# Mutating a minibinder against a Triticum urartu zinc-binding domain protein

The target was the reverse transcriptase zinc-binding domain-containing protein of Triticum urartu, possibly just one domain of it.

Target sequence: RHWRSPLEDNTCPLCHAQAREDIDHLFFTCQFSSRVWNYLQIQWLACLSPSECLIAASKSFGQPFFKEVVYLATWNVWLLRNGRIFRNERPTFATWRRNFIHDITLLSHRFKP

Starting binder sequence: NEDIEELMAFFKLMEAFARAESNGISPSVLSELIEQAKKAIKRFPGSPMLKLMLEELEKMKKALEEEEQ

Co-folded model of the target and the binder:
């Protein structure tokens, strides 16, 4: 048991706001994640459920690869969160963007069959 | 809406990890998360992201077990 939470109750490791550890905060309302979605020009409607928000955003996105874009965006947020918690690394948007663009570039080569 | 269901399974795993992390991560907690990830992969066997998440969880468990030794 070498891993302890670096956070007091309700404190987000990415944006440092007091917020619950749930899907709504981690990916939709967190200030760090909001910069991510603004960069991708994905807007979440004020929906009651995360699945309804995903459905609406997918329709508004109107292009292929919505699932993959959201996957890689949230995957890289999750990895930065882990780096903050377990390795005391500083999570920055620039690092997220570099990693995301790297992952998207690799993925685009796989969709050229 | 299979794509949305797959994304929700992925998000639920991330949420479960975050909640477990705030209370302290142990090898037994990681085993529970790994089983949840395996169940999600059975529902979505073509998902590379769920497989990557499983691999990350297994790496974390192995690292934590080595530190306890």

All structures and binding outcomes here are computed predictions, with no affinity measurements behind them.

## Helix 3 and the end of helix 1

Together, E15K, M49D and E68G were predicted to make the binder bind much worse. Its Glu15 had hydrogen-bonded to the backbone of target Ile23, while Met49, in helix 3, had rested against target Tyr71, Leu72 and Trp75. Aspartate is a poor match for such greasy surroundings, but the variant could not be placed reliably, leaving the cause open.

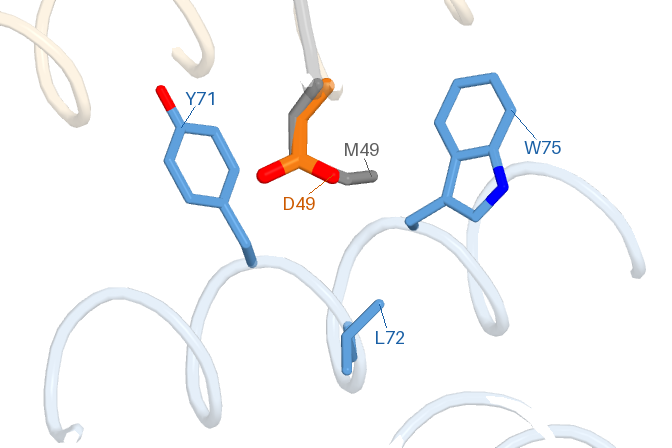
M49D beside target Tyr71, Leu72 and Trp75, with the old side chain gray, the new one orange and target residues blue. Throughout, dashed lines are the polar contacts of just the one model drawn; the text goes by what most predictions agree on, which may be fewer bonds.

With S22K and I25L, predicted affinity rose. Binder Ser22, in helix 1, had only grazed the target, whereas the longer lysine formed a salt bridge with target Glu21 and a hydrogen bond to the backbone of Thr11. In the following loop, binder residue 25 exchanged target Trp3 for Phe86. Either mutation could have helped, and the variant became the parent for subsequent mutations.

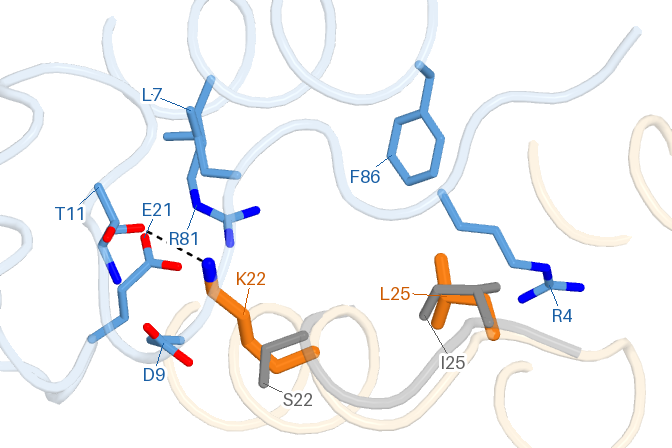
S22K and I25L with target Thr11, Glu21 and Phe86.

The modelled interaction suffered badly with D3L, K22R and M53R, and no dependable pose emerged. Leucine could not replace the salt bridge from binder Asp3 to target Lys67. Arginine kept the charge at binder position 22 but introduced one at 53, where methionine had touched target Trp78.

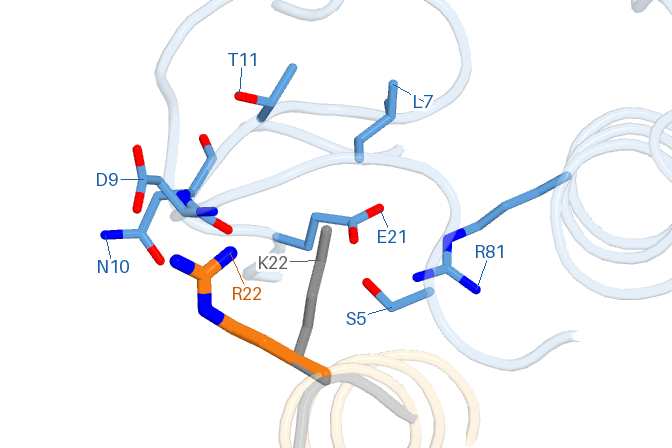
K22R, laid onto the parent's pose, near target Thr11, Glu21 and Arg81.

## The face of helix 1 and its neighbours

The F17R and E21F variant fell far short of the parent in predicted binding. Binder Phe17 had nestled against target Trp78, Asn82 and Phe86, and binder Glu21 had paired with target Arg81. Exchanging aromatic and charged character plausibly spoiled both matches, though the new pose was too uncertain to tell.

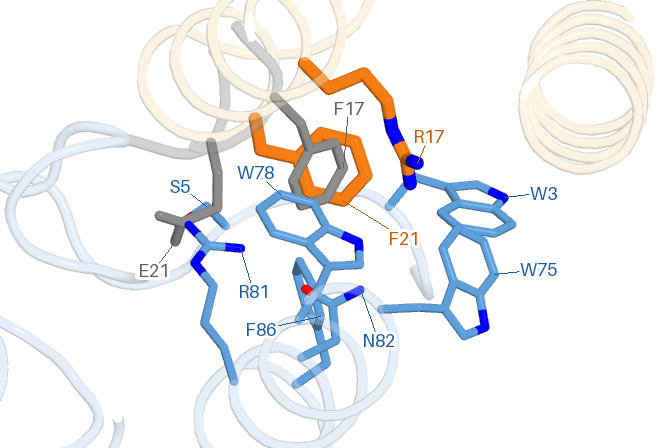
F17R and E21F with target Trp78, Arg81, Asn82 and Phe86.

E15K with L25V was computed to be strongly destabilizing for binding. Binder Lys15 gained a salt bridge to target Asp24 but lost the hydrogen bond to the Ile23 backbone. The binder's shorter Val25 scarcely reached target Phe86, and its Lys22 let go of target Thr11. A new charge pair evidently did not guarantee a better interface.

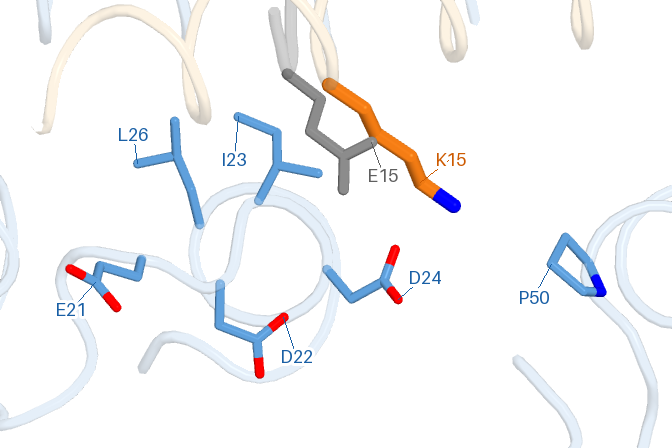
E15K near target Asp22, Ile23 and Asp24.

M8Q and F11I were predicted to weaken binding greatly, and gave no trustworthy pose. Binder Met8 had covered target Pro50, Ser51 and Leu54, while Phe11 had lain among target Ile23, Phe27, Leu54, Val70 and Thr74. Glutamine's polarity or isoleucine's branching close to the backbone may have suited this largely nonpolar surface poorly.

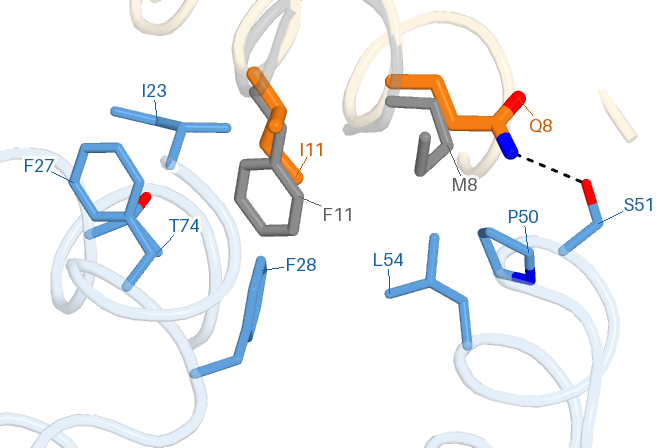
M8Q and F11I with target Ile23, Phe27, Pro50 and Leu54.

Predicted affinity dropped sharply with D3T and L52H. Binder Thr3 still touched target Lys67 but could not form a salt bridge. In helix 3, His52 stayed against target Trp75 and replaced leucine's nonpolar contact with target Tyr71 by a hydrogen bond. That bond apparently did not offset the losses, which again included the link from binder Lys22 to target Thr11.

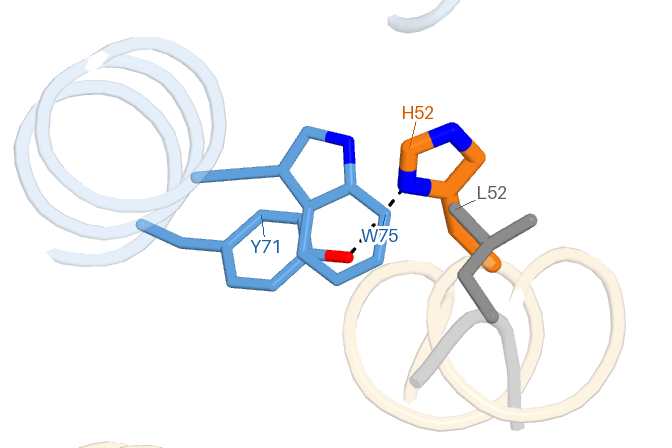
L52H beside target Tyr71 and Trp75.

The computed interaction deteriorated severely with I4F and F17L. Binder Ile4 had fitted against target Ser51, Leu54 and Ile55, where a ring may have been too bulky, and leucine removed the binder's ring beside target Trp78 and Phe86. Without a reliable pose, neither explanation could be checked.

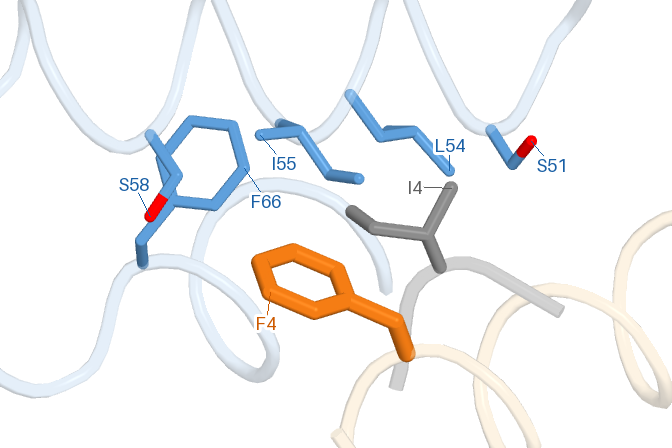
I4F near target Ser51, Leu54 and Ile55.

The variant carrying I4M, F17M and M53R greatly underperformed the parent in the predictions. The binder shifted, its Met4 leaving target Ser51 and Ile55 for Ser58 and Phe66. Of its predecessor's partners, binder Met17 retained only target Trp78, while Arg53 left that ring for target Trp75 and a hydrogen bond to Tyr71. The new contacts seemed poor compensation for those surrendered.

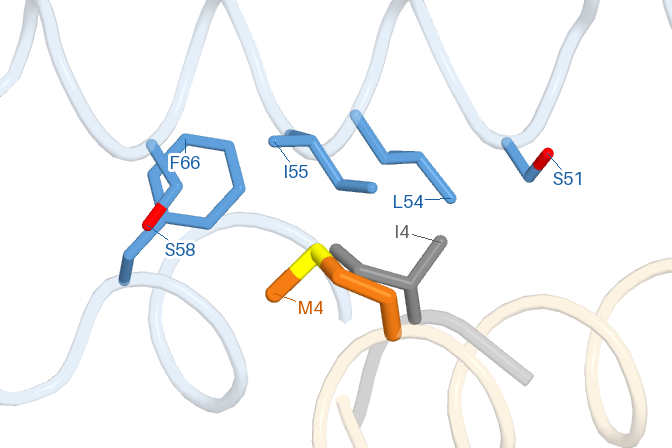
I4M with target Leu54, Ile55, Ser58 and Phe66.

M14G with V29S was predicted to destabilize the complex markedly. Glycine abolished the contact between binder Met14 and target Trp78, and its flexibility may also have loosened helix 1. Binder position 29, in helix 2, had no lasting target contact before or after, so any effect there was probably indirect.

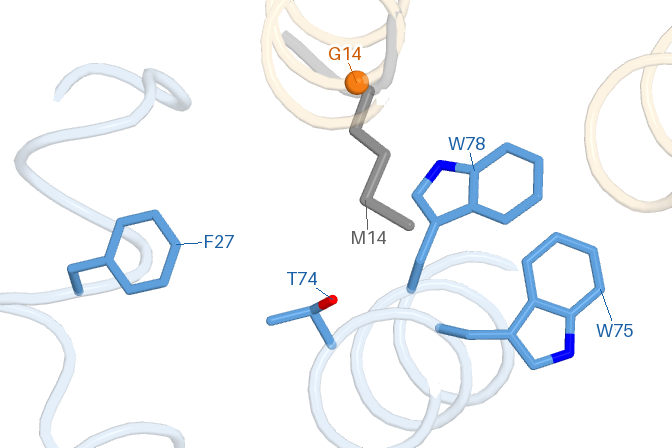
M14G near target Phe27, Thr74 and Trp78.

K12E and E15L made the binder bind worse in the model. Binder position 12 merely brushed target Ile23 with either charge. Leu15 removed a like-charge encounter with target Asp22, but also the hydrogen bond to the target's Ile23 backbone, suggesting that this bond mattered more than the repulsion.

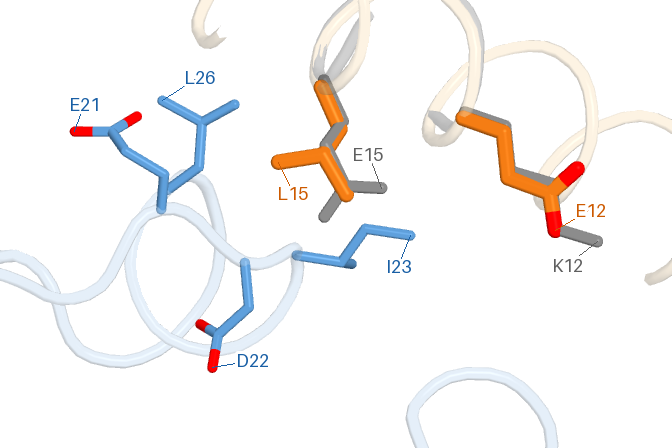
K12E and E15L beside target Asp22 and Ile23.

## Around the target's Tyr71, Trp75 and Trp78

Predicted affinity went up with P48W and M53F, both in helix 3. Binder Pro48 had hardly met target Tyr71, whereas tryptophan lay against it and reached Leu107. Binder Phe53 spanned target Trp75 and Trp78, where methionine had touched only the latter. Broad rings probably covered this aromatic surface more fully, and the two mutations passed together into the new parent.

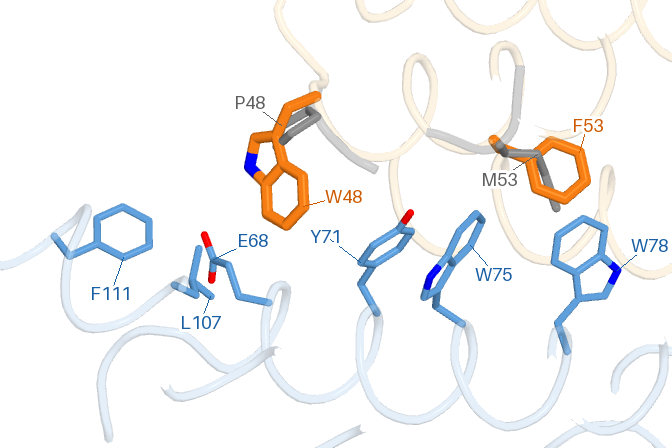
P48W and M53F with target Tyr71, Trp75, Trp78 and Leu107.

The modelled interaction suffered with A18V and E56D. Binder Val18 moved from alanine's partners, target Glu21 and Leu26, to Trp78. The shorter Asp56 kept target Trp75 but lost Trp78, so length may have mattered despite the conserved charge. Binder Glu15 also lost its hydrogen bond to the target backbone.

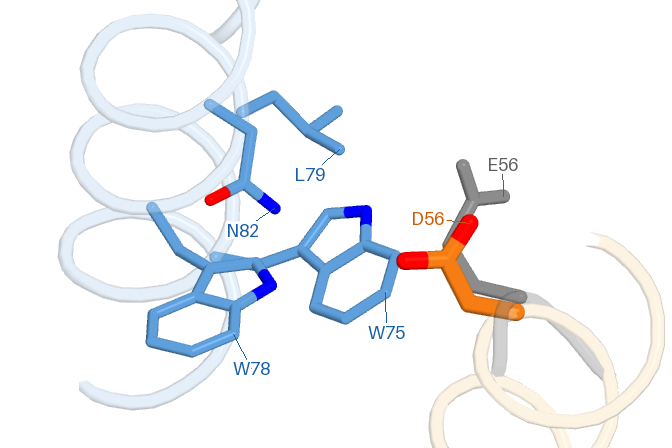
E56D beside target Trp75 and Trp78.

The F10I, E15V and F53W variant trailed the parent by a wide predicted margin. Binder Ile10 kept target Tyr71 but no longer reached Trp75, and Val15 could not hydrogen-bond to the target's Ile23 backbone. Binder Trp53 touched the same target tryptophans as phenylalanine had, so the visible losses pointed more toward helix 1.

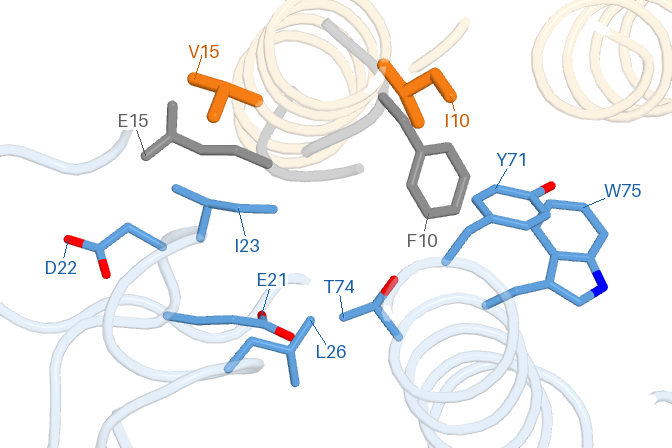
F10I and E15V with target Ile23, Tyr71 and Trp75.

F17R with G24V was computed to be destabilizing for binding. Binder Arg17 kept target Trp78 but gave up Asn82 and Phe86, while Val24, in the loop, found target His2. The pose shifted, pulling binder Phe11 off target Ile23 and breaking Glu15's hydrogen bond there. Losing either the ring or the loop's flexible glycine might have caused the movement.

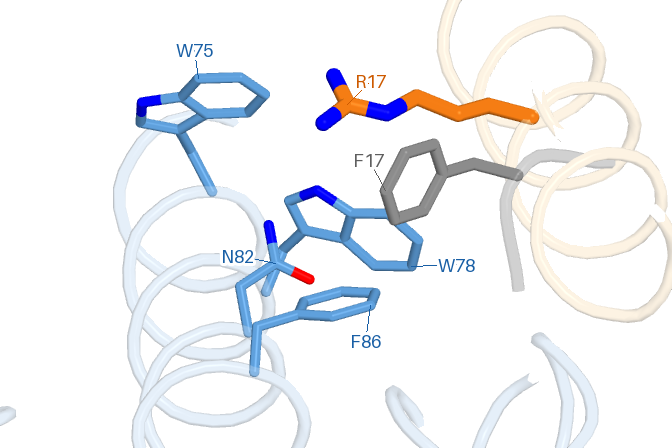
F17R near target Trp78, Asn82 and Phe86.

M49Q and E67V were predicted to make the binder bind better, and this variant became the parent. Binder Gln49 kept the backbone hydrogen bond to target Tyr71 but lost methionine's contacts with Lys67 and Glu68, and binder Val67 gave up a hydrogen bond to target Trp3. These local losses did not explain the gain, although elsewhere binder Phe11 reached target Leu26 and binder Glu21 reached target Phe86.

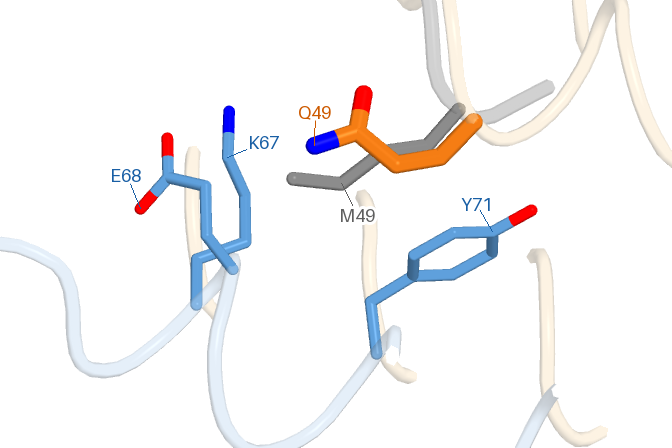
M49Q beside target Lys67, Glu68 and Tyr71.

## Along helix 1

Predicted affinity fell steeply with L7F and F53M. Binder Phe7 met the same target residues as leucine had, Leu54, Lys67, Val70 and Tyr71, yet its bulk may have displaced its neighbours. Binder Asp3 and Glu6 packed less closely with target Lys67, and Met8 left target Leu54. Restoring binder Met53 also sacrificed contact with target Trp75.

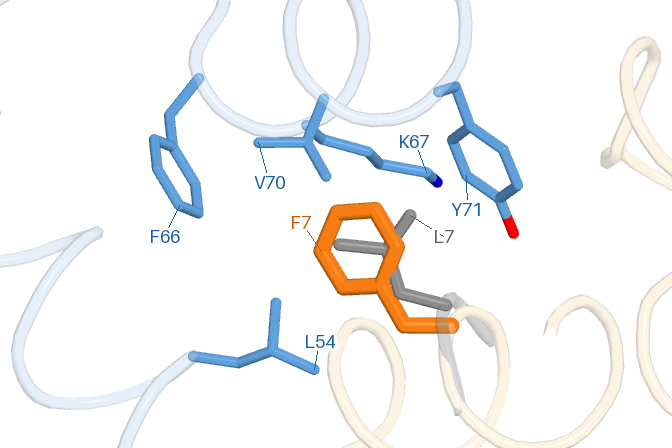
L7F among target Leu54, Lys67, Val70 and Tyr71.

The computed interaction benefited from F11L, A18D and Q49M, which were all carried forward. Binder Leu11 retained target Ile23, Phe27 and Thr74 while releasing Leu26 and Leu54. Binder Asp18, despite lying near the target's acidic Glu21, formed a salt bridge with Arg81 and a hydrogen bond to Trp78. The restored binder Met49 regained target Lys67 and Glu68. The new polar bonds were a plausible source of the gain, but no variant isolated them.

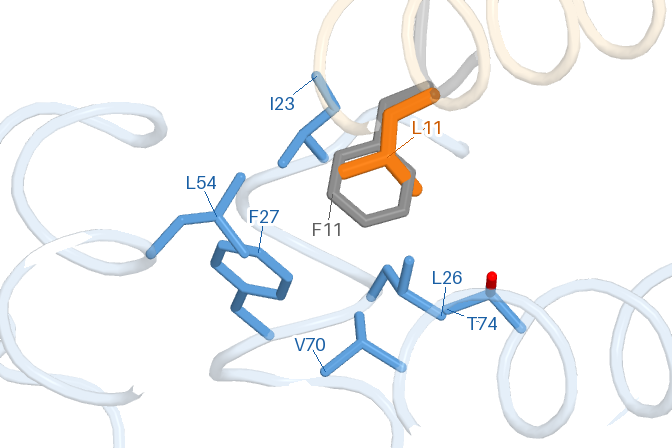
F11L with target Ile23, Phe27 and Thr74.

With I4M and F17Y, the binder was predicted to perform far below the parent. Its Met4 again abandoned target Ile55 for Ser58 and Phe66, and Tyr17 kept target Trp78 but lost Phe86. Binder Leu11 also came away from target Ile23 and Thr74. Even these conservative mutations seemed to disturb the seating of helix 1.

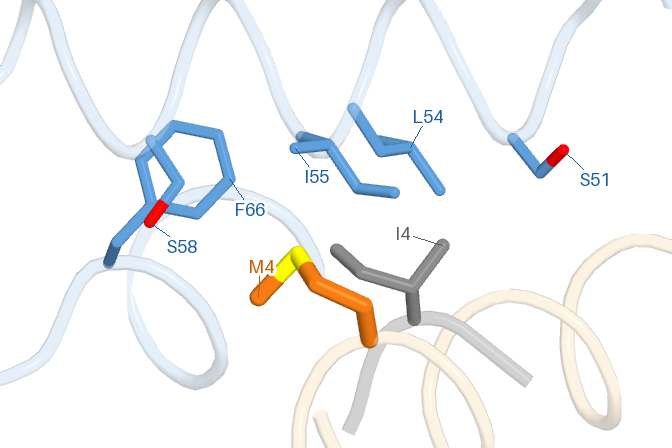
I4M near target Leu54, Ile55, Ser58 and Phe66.

## What the target wants from a binder

The best design carried F11L, A18D, S22K, I25L, P48W, M53F and E67V, with position 49 back to methionine. Its interface was modelled with confidence, and its predicted binding far surpassed that of the starting binder.

Final binder sequence: NEDIEELMAFLKLMEAFDRAEKNGLSPSVLSELIEQAKKAIKRFPGSWMLKLFLEELEKMKKALEEVEQ

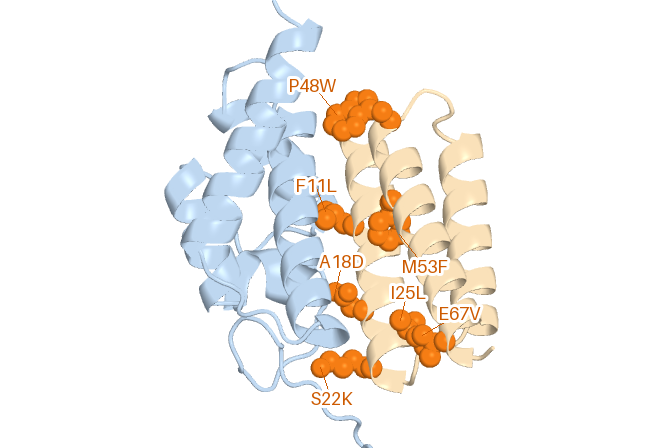
The final complex, with the target pale blue, the binder pale orange and side chains that differ from the start as orange spheres.

Because mutations always came in groups, preferences at single positions remained inferences. The predictions favored a nonpolar face on helix 1, with binder Ile4, Leu7, Met8 and Leu11 covering the target surface around Ile23, Leu54 and Val70. Binder Phe10, Met14 and Phe17 continued that face across target Tyr71, Trp75, Trp78 and Phe86, aided by Leu25 in the loop. From helix 3, the predictions favored rings at 48 and 53, leucine at 52, an uncharged residue at 49 and glutamate's reach at 56.

Around this core, they favored binder Asp3 and Glu6 against target Lys67, binder Asp18 and Glu21 against target Arg81, and binder Lys22 against target Glu21. Binder Glu15 appeared worth keeping for its hydrogen bond to the target backbone, despite the acid nearby.

The changes to avoid, by these predictions, were replacements of binder Ile4, Glu15 or Phe17, extra bulk at 7, smaller side chains at 10 or 14, and charges at 49 or 53. Every variant containing one of them was computed to bind worse than its parent.